# Designing a minibinder for GDP-mannose pyrophosphatase

The target is GDP-mannose pyrophosphatase from a Marinimicrobia bacterium.

Target sequence: MKKLYEEQVNSKKIFTGKLLDVYIDEVRLPDGRQAAREYIKHPGASVVIPYLGDKKIVFVRQYRYPVREVTIELPAGKIDPGENPEETIRRELIEETGYKIGELRYIFYFYPSVGYTNEKLYIFWADNLEYIGQRPDSDENIQVLKIDLDSVVEMIFDGKIKDSKTIIGVFIAEYLLENEQLREKYNIKI

Starting binder: MDPQLVFRLIMAVVALLRQINDGNGDADEEVKEFLEYLSKEMDPEDFEQFARFLRKQLRRLNKYRY

Structure prediction before any mutation:
């Protein structure tokens, strides 16, 4: 039933930044009234669980200006024009951490914030990593961390990690490590 | 069962843990209802593995609430 559908009447890009493309659309509601909808168009991003073996995962520590905090996060990056999500995360992991992926498995995507953006986050599992040296962008200041799974789970529950994609990815990693049958279905050999 | 469904359920676990942590007094009943629903919808083996995972996270949450 289409009683929830909102029809686009027009669309106006009101801001073009280096990161954000902001729009206001006029839409027609199911009852025929018009309304304004503000949103950010986003090309999507890829996130990876970079497994080193022995229950250790690669994370990055960086300053996130919008929340004005230093965060611990799973490596991630915005999808560049012409890239698919797998190409993105292979490139981003090298740039941010210096690790080249040996085995990569797509898990699923989700929407981080449907209220104001169409961003999709694609989350992957990676193993058989090879360190080949960092290649960060000129304005990135990123520290690489290798954290034991049990320690990072404690950081989630004591509030040191608040980033949603990282919390989701850590729980996925814990579940995969505890579930051989699921690992077999994903062809994850560890 | 669809392996991607399990990962979507992990997202539900994150949401449930947050709701409980925000001081909802009915949290135990919501967990019970969620588990009863899943026990009817999942293969028994899959349900037991997921239930163990959920109970582990709930035990951790209780540790940090006190």
């Amino acid at each position: 039933m289409k009683k929830l559908y909102e029809e686009q009447v027009n669309s106006k890009k009101i801001f073009t930044g280096k990161l954000l493309d902001v729009y206001i659309d006029e839409v027609r509601l199911p009852d025929g009234r018009q309304a304004a909808r503000e949103y950010i168009k986003h090309p999507g991003a890829s996130v990876v669980i970079p497994y080193l073996g022995d229950k250790k995962i690669v994370f990055v520590r960086q300053y996130r200006y919008p929340v004005r905090e230093v965060t611990i996060e799973l490596p991630a990056g915005k999808i560049d024009p012409g890239e698919n999500p797998e190409e993105t995360i292979r490139r981003e992991l090298i740039e941010e951490t210096g690790y080249k992926i040996g085995e990569l498995r797509y898990i699923f995507y989700f929407y981080p914030s449907v209220g104001y953006t169409n961003e999709k986050l694609y989350i992957f599992w990676a193993d058989n990593l090879e360190y080949i040296g960092q290649r960060p962008d000129s304005d990135e200041n990123i520290q690489v961390l290798k954290i034991d799974l049990d320690s990072v789970v404690e950081m989630i529950f004591d509030g040191k990690i608040k980033d949603s994609k990282t919390i989701i990815g850590v729980f996925i990693a814990e579940y995969l490590l505890e579930n051989e049958q699921l690992r077999e279905k994903y062809n994850i050999k560890i | 069962m669809d392996p991607q469904l399990v990962f979507r359920l992990i997202m539900a676990v994150v949401a449930l843990l947050r709701q409980i942590n925000d001081g909802n007094g009915d949290a135990d009943e919501e967990v019970k209802e969620f588990l009863e629903y899943l026990s009817k919808e999942m293969d028994p083996e899959d349900f037991e593995q997921f239930a163990r995972f959920l109970r582990k996270q709930l035990r951790r949450l209780n540790k940090y609430r006190y």

Every structure and binding effect described here is computed rather than measured.

## The surface around target F171 and Y175

Problem 1. The starting binder is our first reference. Its F7 nestles among target I107, F108, I172, L176, L182 and Y186; its I10 meets target F171, I172 and Y175; its Q57 hydrogen-bonds to target E174. True or false: swaps F7H, I10Y and Q57Y weaken predicted binding?

Solution. True, greatly, and no reliable bound arrangement emerges. Polar histidine may suit the greasy pocket poorly, and the tyrosines may crowd their neighbours. The reference stays.

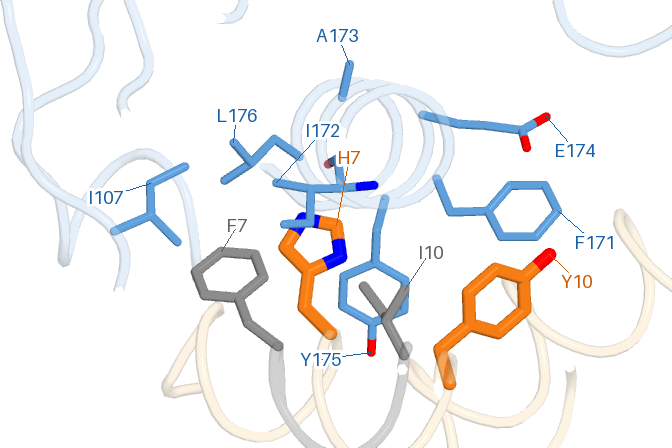
F7H and I10Y overlaid on the reference pose near target I107, F171, I172 and Y175, with old side chains gray, new ones orange and target residues blue. Throughout, dashed lines are the polar contacts of just the one model drawn; only those that persist from model to model count as bonds in the text.

Problem 2. In binder helix 3, F53 rests against target F171, E174 and Y175, and Y64 against target F157 and D158. Is binding lost with F53I and Y64Q?

Solution. Yes, predicted binding falls steeply, and the binder's placement becomes uncertain. Removing two aromatic rings plausibly costs packing against the target's own rings. Neither swap is kept.

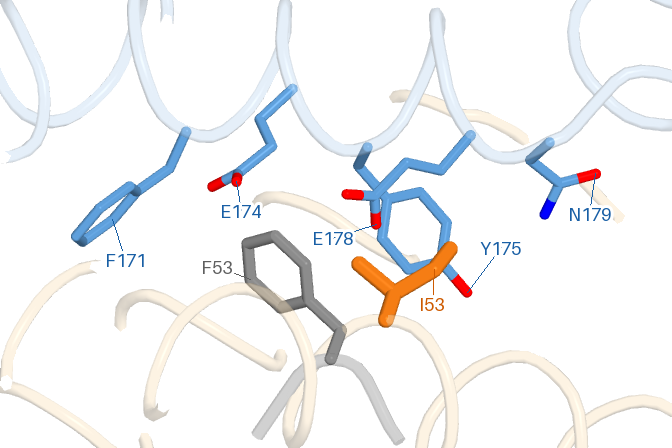
F53I overlaid on the reference pose near target F171, E174 and Y175.

Problem 3. Binder V6 touches target Y175, while binder K56 forms salt bridges with target E174 and E178. What consequence do V6I and K56R have?

Solution. Predicted binding strengthens, making this the reference. Both positions keep their partners. Binder M1 gains a backbone hydrogen bond to target K185, and binder Q4 trades its bond to target I107 for packing against F108. Isoleucine may cover more ring and arginine may span the acids better, but their contributions are not separated.

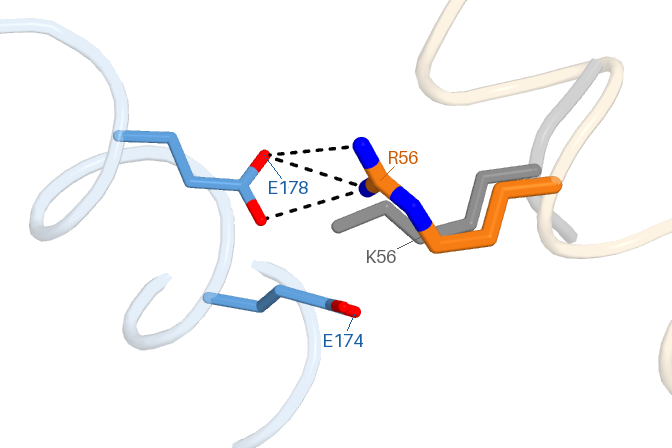
K56R beside target E174 and E178.

## The rim at target N179 and the pocket at I107

Problem 4. Binder R8 grazes target F108, binder R18 has no lasting target partner, and binder Q49 hydrogen-bonds to target N179. Compared with the reference, do R8Q, R18Q and Q49D improve binding?

Solution. No, predicted binding is on a par, so the reference stands. D49 retains the hydrogen bond, while binder Q8 and Q4 lose touch with target F108. Neither arginine seems essential.

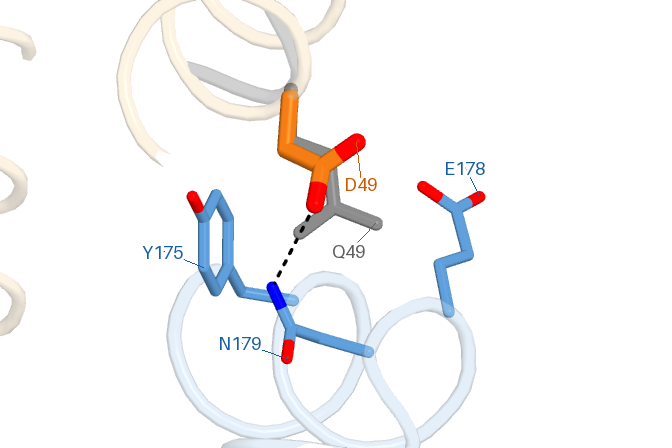
Q49D near target Y175, E178 and N179.

Problem 5. Binder F7 fills the hydrophobic pocket, binder L17 lies against target F157 and F171, and binder F50 brushes target Y175. Are F7Y, L17M and F50P together harmful or helpful?

Solution. Very harmful, the prediction suggests, with no dependable docking; the swaps are dropped. Proline may disrupt binder helix 3, and tyrosine may bury an unpaired hydroxyl. The methionine's effect cannot be separated out.

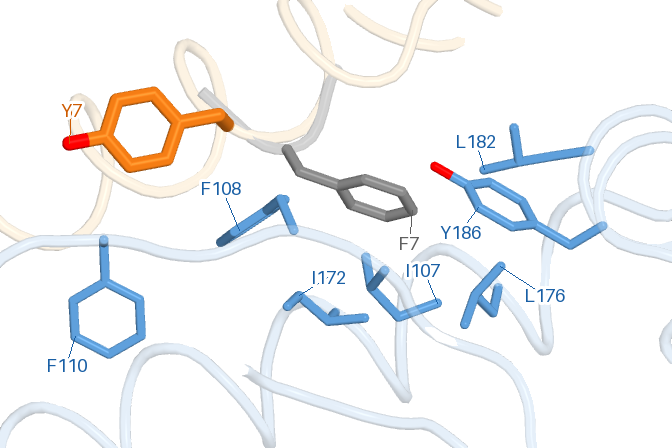
F7Y among target I107, F108, I172, L176, L182 and Y186.

## The patch around target F157 and E174

Problem 6. Binder F53 contacts target F171, E174 and Y175. Binder R60 lies along target V153 and F157 and salt-bridges to E174. Say we introduce F53L and R60Y: gain, loss or no real change?

Solution. A large predicted loss, without a trustworthy pose, so the reference holds. Tyrosine cannot replace the salt bridge, and leucine offers less surface than phenylalanine; either could matter.

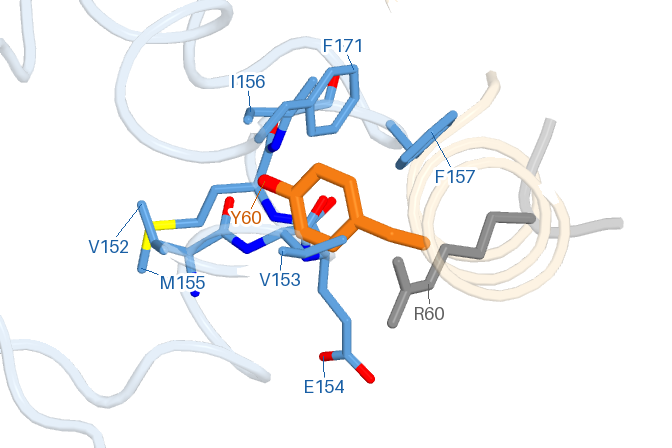
R60Y overlaid on the reference pose near target V153, E154 and F157.

Problem 7. At opposite ends of the interface, binder P3 touches target L182, K185 and Y186, and binder L61 touches target F157. True or false: P3R with L61I makes a weaker binder?

Solution. True, much weaker in the prediction, which settles on no clear placement. Arginine may be repelled by target K185, and isoleucine's branching may fit F157 poorly. Both are discarded.

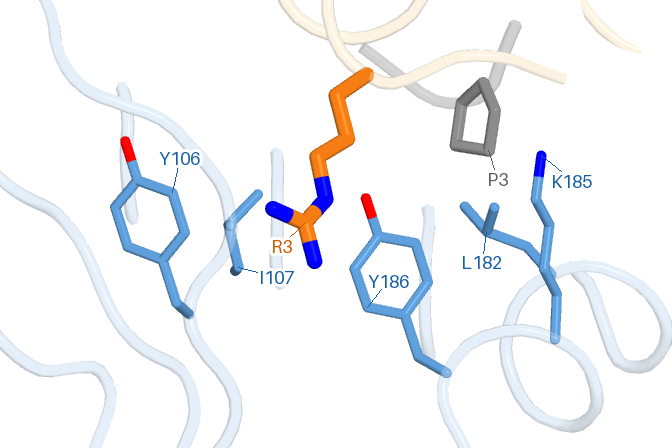
P3R near target L182, K185 and Y186.

Problem 8. Binder I10 meets target F171, I172 and Y175. Binder R60 and Y64 both touch target F157, and reach target E174 and D158 respectively. Is binding lost with I10V, R60E and Y64K?

Solution. Yes, modelled binding declines sharply, leaving the new contacts unknown and the reference unchanged. Glutamate would face the acid that arginine paired with, making repulsion plausible, though reduced packing at the other positions could contribute.

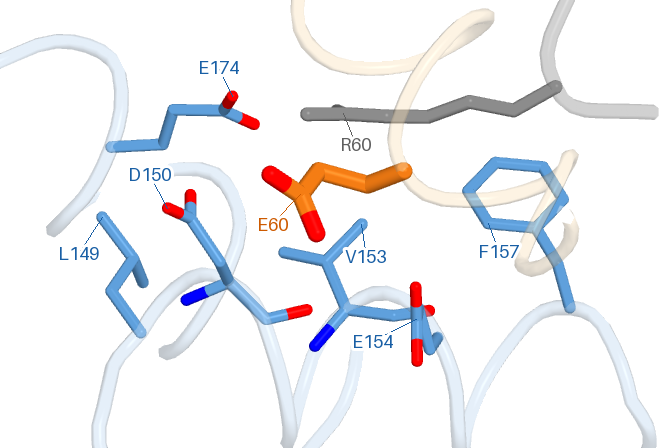
R60E overlaid on the reference pose near target V153, E154, F157 and E174.

## The surface around target F108 and I168

Problem 9. Binder M11 contacts target F108, F110 and I168; binder F53 meets target F171, E174 and Y175; binder R56 pairs with target E174 and E178. What do M11F, F53L and R56K do to binding?

Solution. It is predicted to weaken greatly, with no convincing complex, so nothing carries forward. The starting design accommodates K56, which points toward crowding at position 11 or the missing ring at 53. Each step replacing F53 fares badly, though always alongside other swaps.

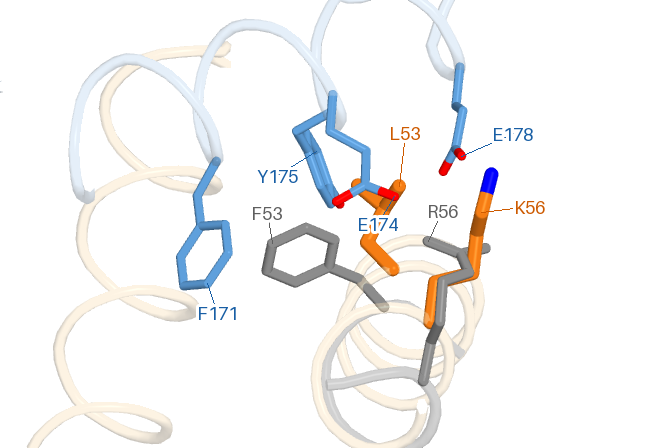
R56K and F53L overlaid on the reference pose near target F171, E174, Y175 and E178.

Problem 10. Binder M11 touches target F108, F110 and I168, whereas binder R18 and S39 lack steady target contacts. Does the version with M11V, R18Q and S39K improve on the reference?

Solution. Yes, predicted binding improves, and it becomes the reference. V11 keeps target F108 and I168, binder V14 gains target I168, and binder M1 loses its bond to target K185. A smaller residue may let helix 1 settle more snugly, although valine's effect is not isolated.

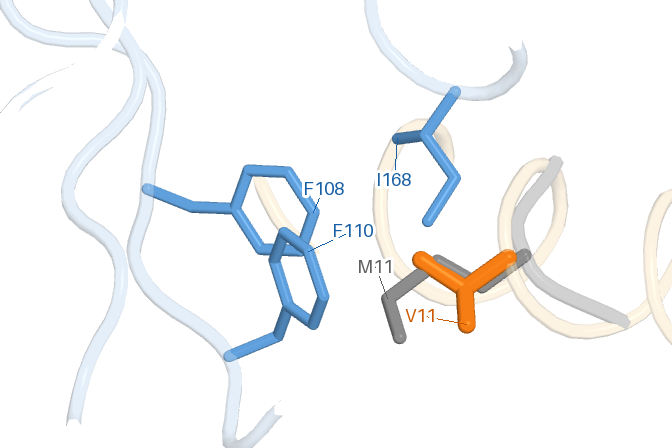
M11V beside target F108, F110 and I168.

Problem 11. Binder V14 sits against target I167, I168 and F171, and binder E45 only skims target Q181. Is V14I with E45L harmful or helpful?

Solution. Harmful, by prediction, so neither is adopted. I14 keeps the same partners, L45 has no stable target contact, and binder F50 gains packing against target Y175. These contacts do not explain the decline.

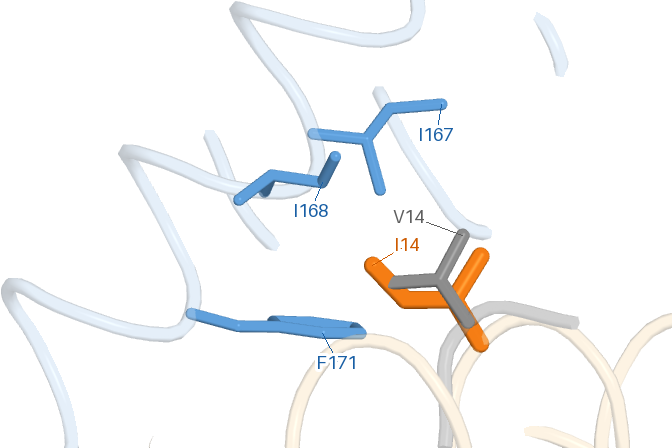
V14I beside target I167, I168 and F171.

## The edges of the interface and the helices behind it

Problem 12. Binder F47 and L54, in helix 3, make no sustained contact with the target. Suppose we build in F47Y and L54F: gain, loss or no real change?

Solution. A predicted gain, giving a new reference. Neither new residue engages the target, but binder F50 exchanges a backbone hydrogen bond to target Y175 for packing against it. An indirect adjustment of helix 3 is possible.

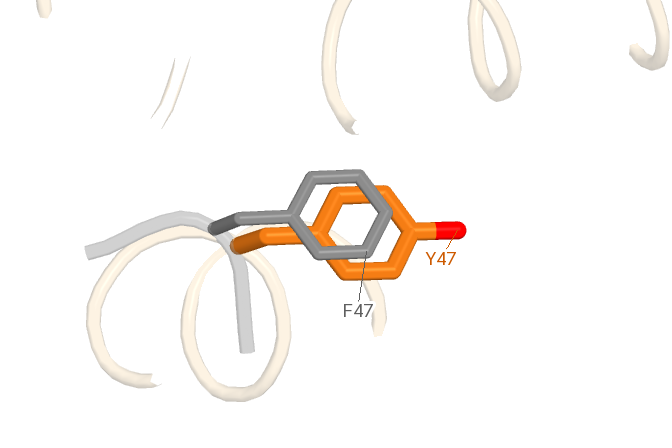
F47Y, with no target residue close enough to draw.

Problem 13. Binder N21 has no regular target partner. Binder Q49 now touches target Y175 and hydrogen-bonds to target N179 and the E178 backbone. True or false: N21A and Q49D weaken binding?

Solution. False; predicted binding barely shifts, and the reference remains. A21 stays disengaged and D49 merely grazes target Y175 and N179, suggesting that these rim hydrogen bonds contribute little.

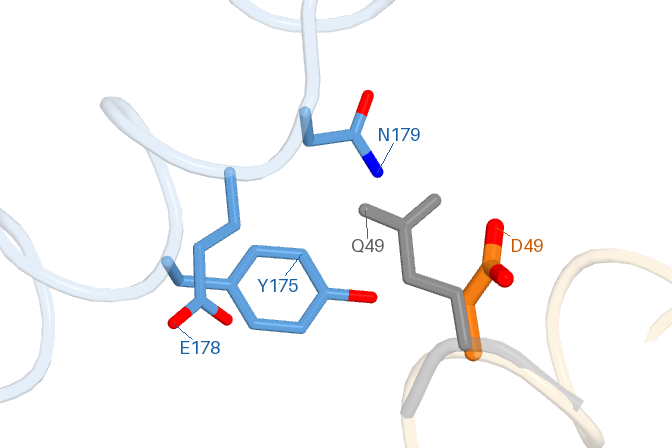
Q49D near target Y175, E178 and N179.

Problem 14. Binder R56 bridges target E174 and E178, binder Q57 touches target F157 and F171 and hydrogen-bonds to E174, and binder L61 meets target F157. Is binding lost with R56L, Q57M and L61A?

Solution. Yes, predicted binding drops heavily, and no secure pose remains. Leaving the acids without these polar partners while uncovering target F157 is a likely cause. The reference is retained.

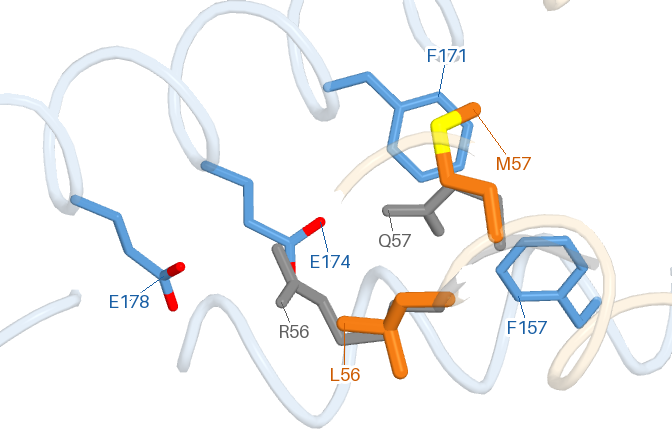
Q57M and R56L near target F157, F171, E174 and E178.

Problem 15. Binder Q19, L38 and R52, in helices 1, 2 and 3 respectively, have no persistent target contacts. What follows from Q19K, L38A and R52K?

Solution. Predicted binding becomes much stronger, and all three are kept. None engages the target steadily. Binder M1 now rests against target Q181, L182 and K185, while binder Q4 and F7 lose target F108 and L176 respectively. The effect is presumably indirect; the contacts do not explain its size.

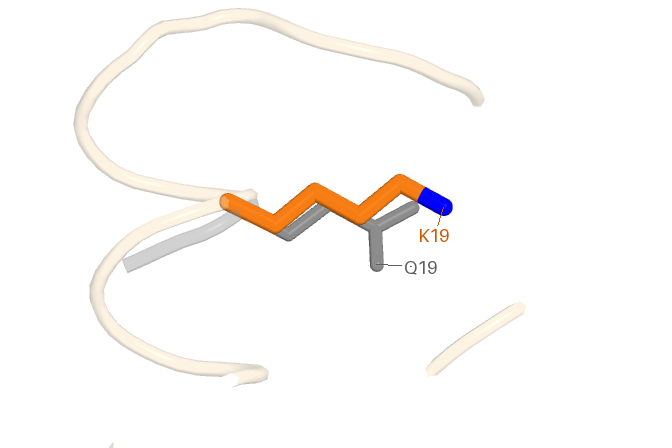
Q19K, with no target residue near enough to show.

## The whole interface

Step 15 gives the best design, predicted to bind far better than the start. It carries V6I, M11V, R18Q, Q19K, L38A, S39K, F47Y, R52K, L54F and K56R.

Final binder: MDPQLIFRLIVAVVALLQKINDGNGDADEEVKEFLEYAKKEMDPEDYEQFAKFFRRQLRRLNKYRY

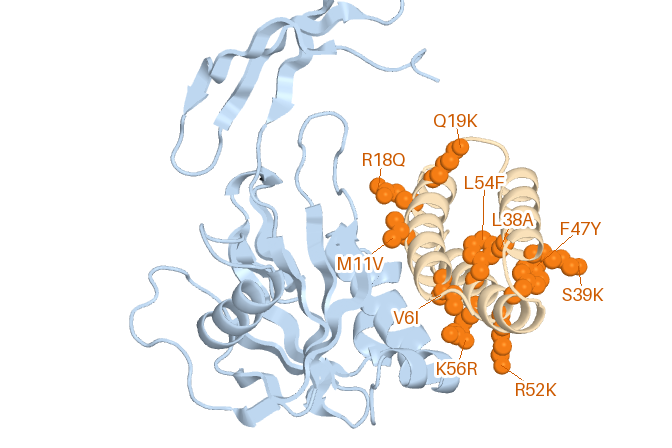
The final complex, with the target pale blue, the binder pale orange and side chains differing from the start as orange spheres.

The predictions favor a closely fitted hydrophobic face on binder helix 1. Phenylalanine at 7 fills the pocket, while aliphatic I6, I10, V11, V14 and L17 cover the surface around target I168, F171 and Y175. Compact valines appear to suit positions 11 and 14.

On binder helix 3, they favor aromatic rings at 53 and 64, leucine at 61 against target F157, and R56, Q57 and R60 as polar partners for target E174, with R56 also reaching target E178. Binder position 49 accepts glutamine or aspartate, and positions away from the target are worth varying.

They disfavor combinations that add polarity at binder position 7, enlarge 10, 11 or 14, remove the ring at 53, strip the target's acids of partners, or put arginine at 3 or proline within helix 3. Because every step combines swaps, each single-position preference remains an inference.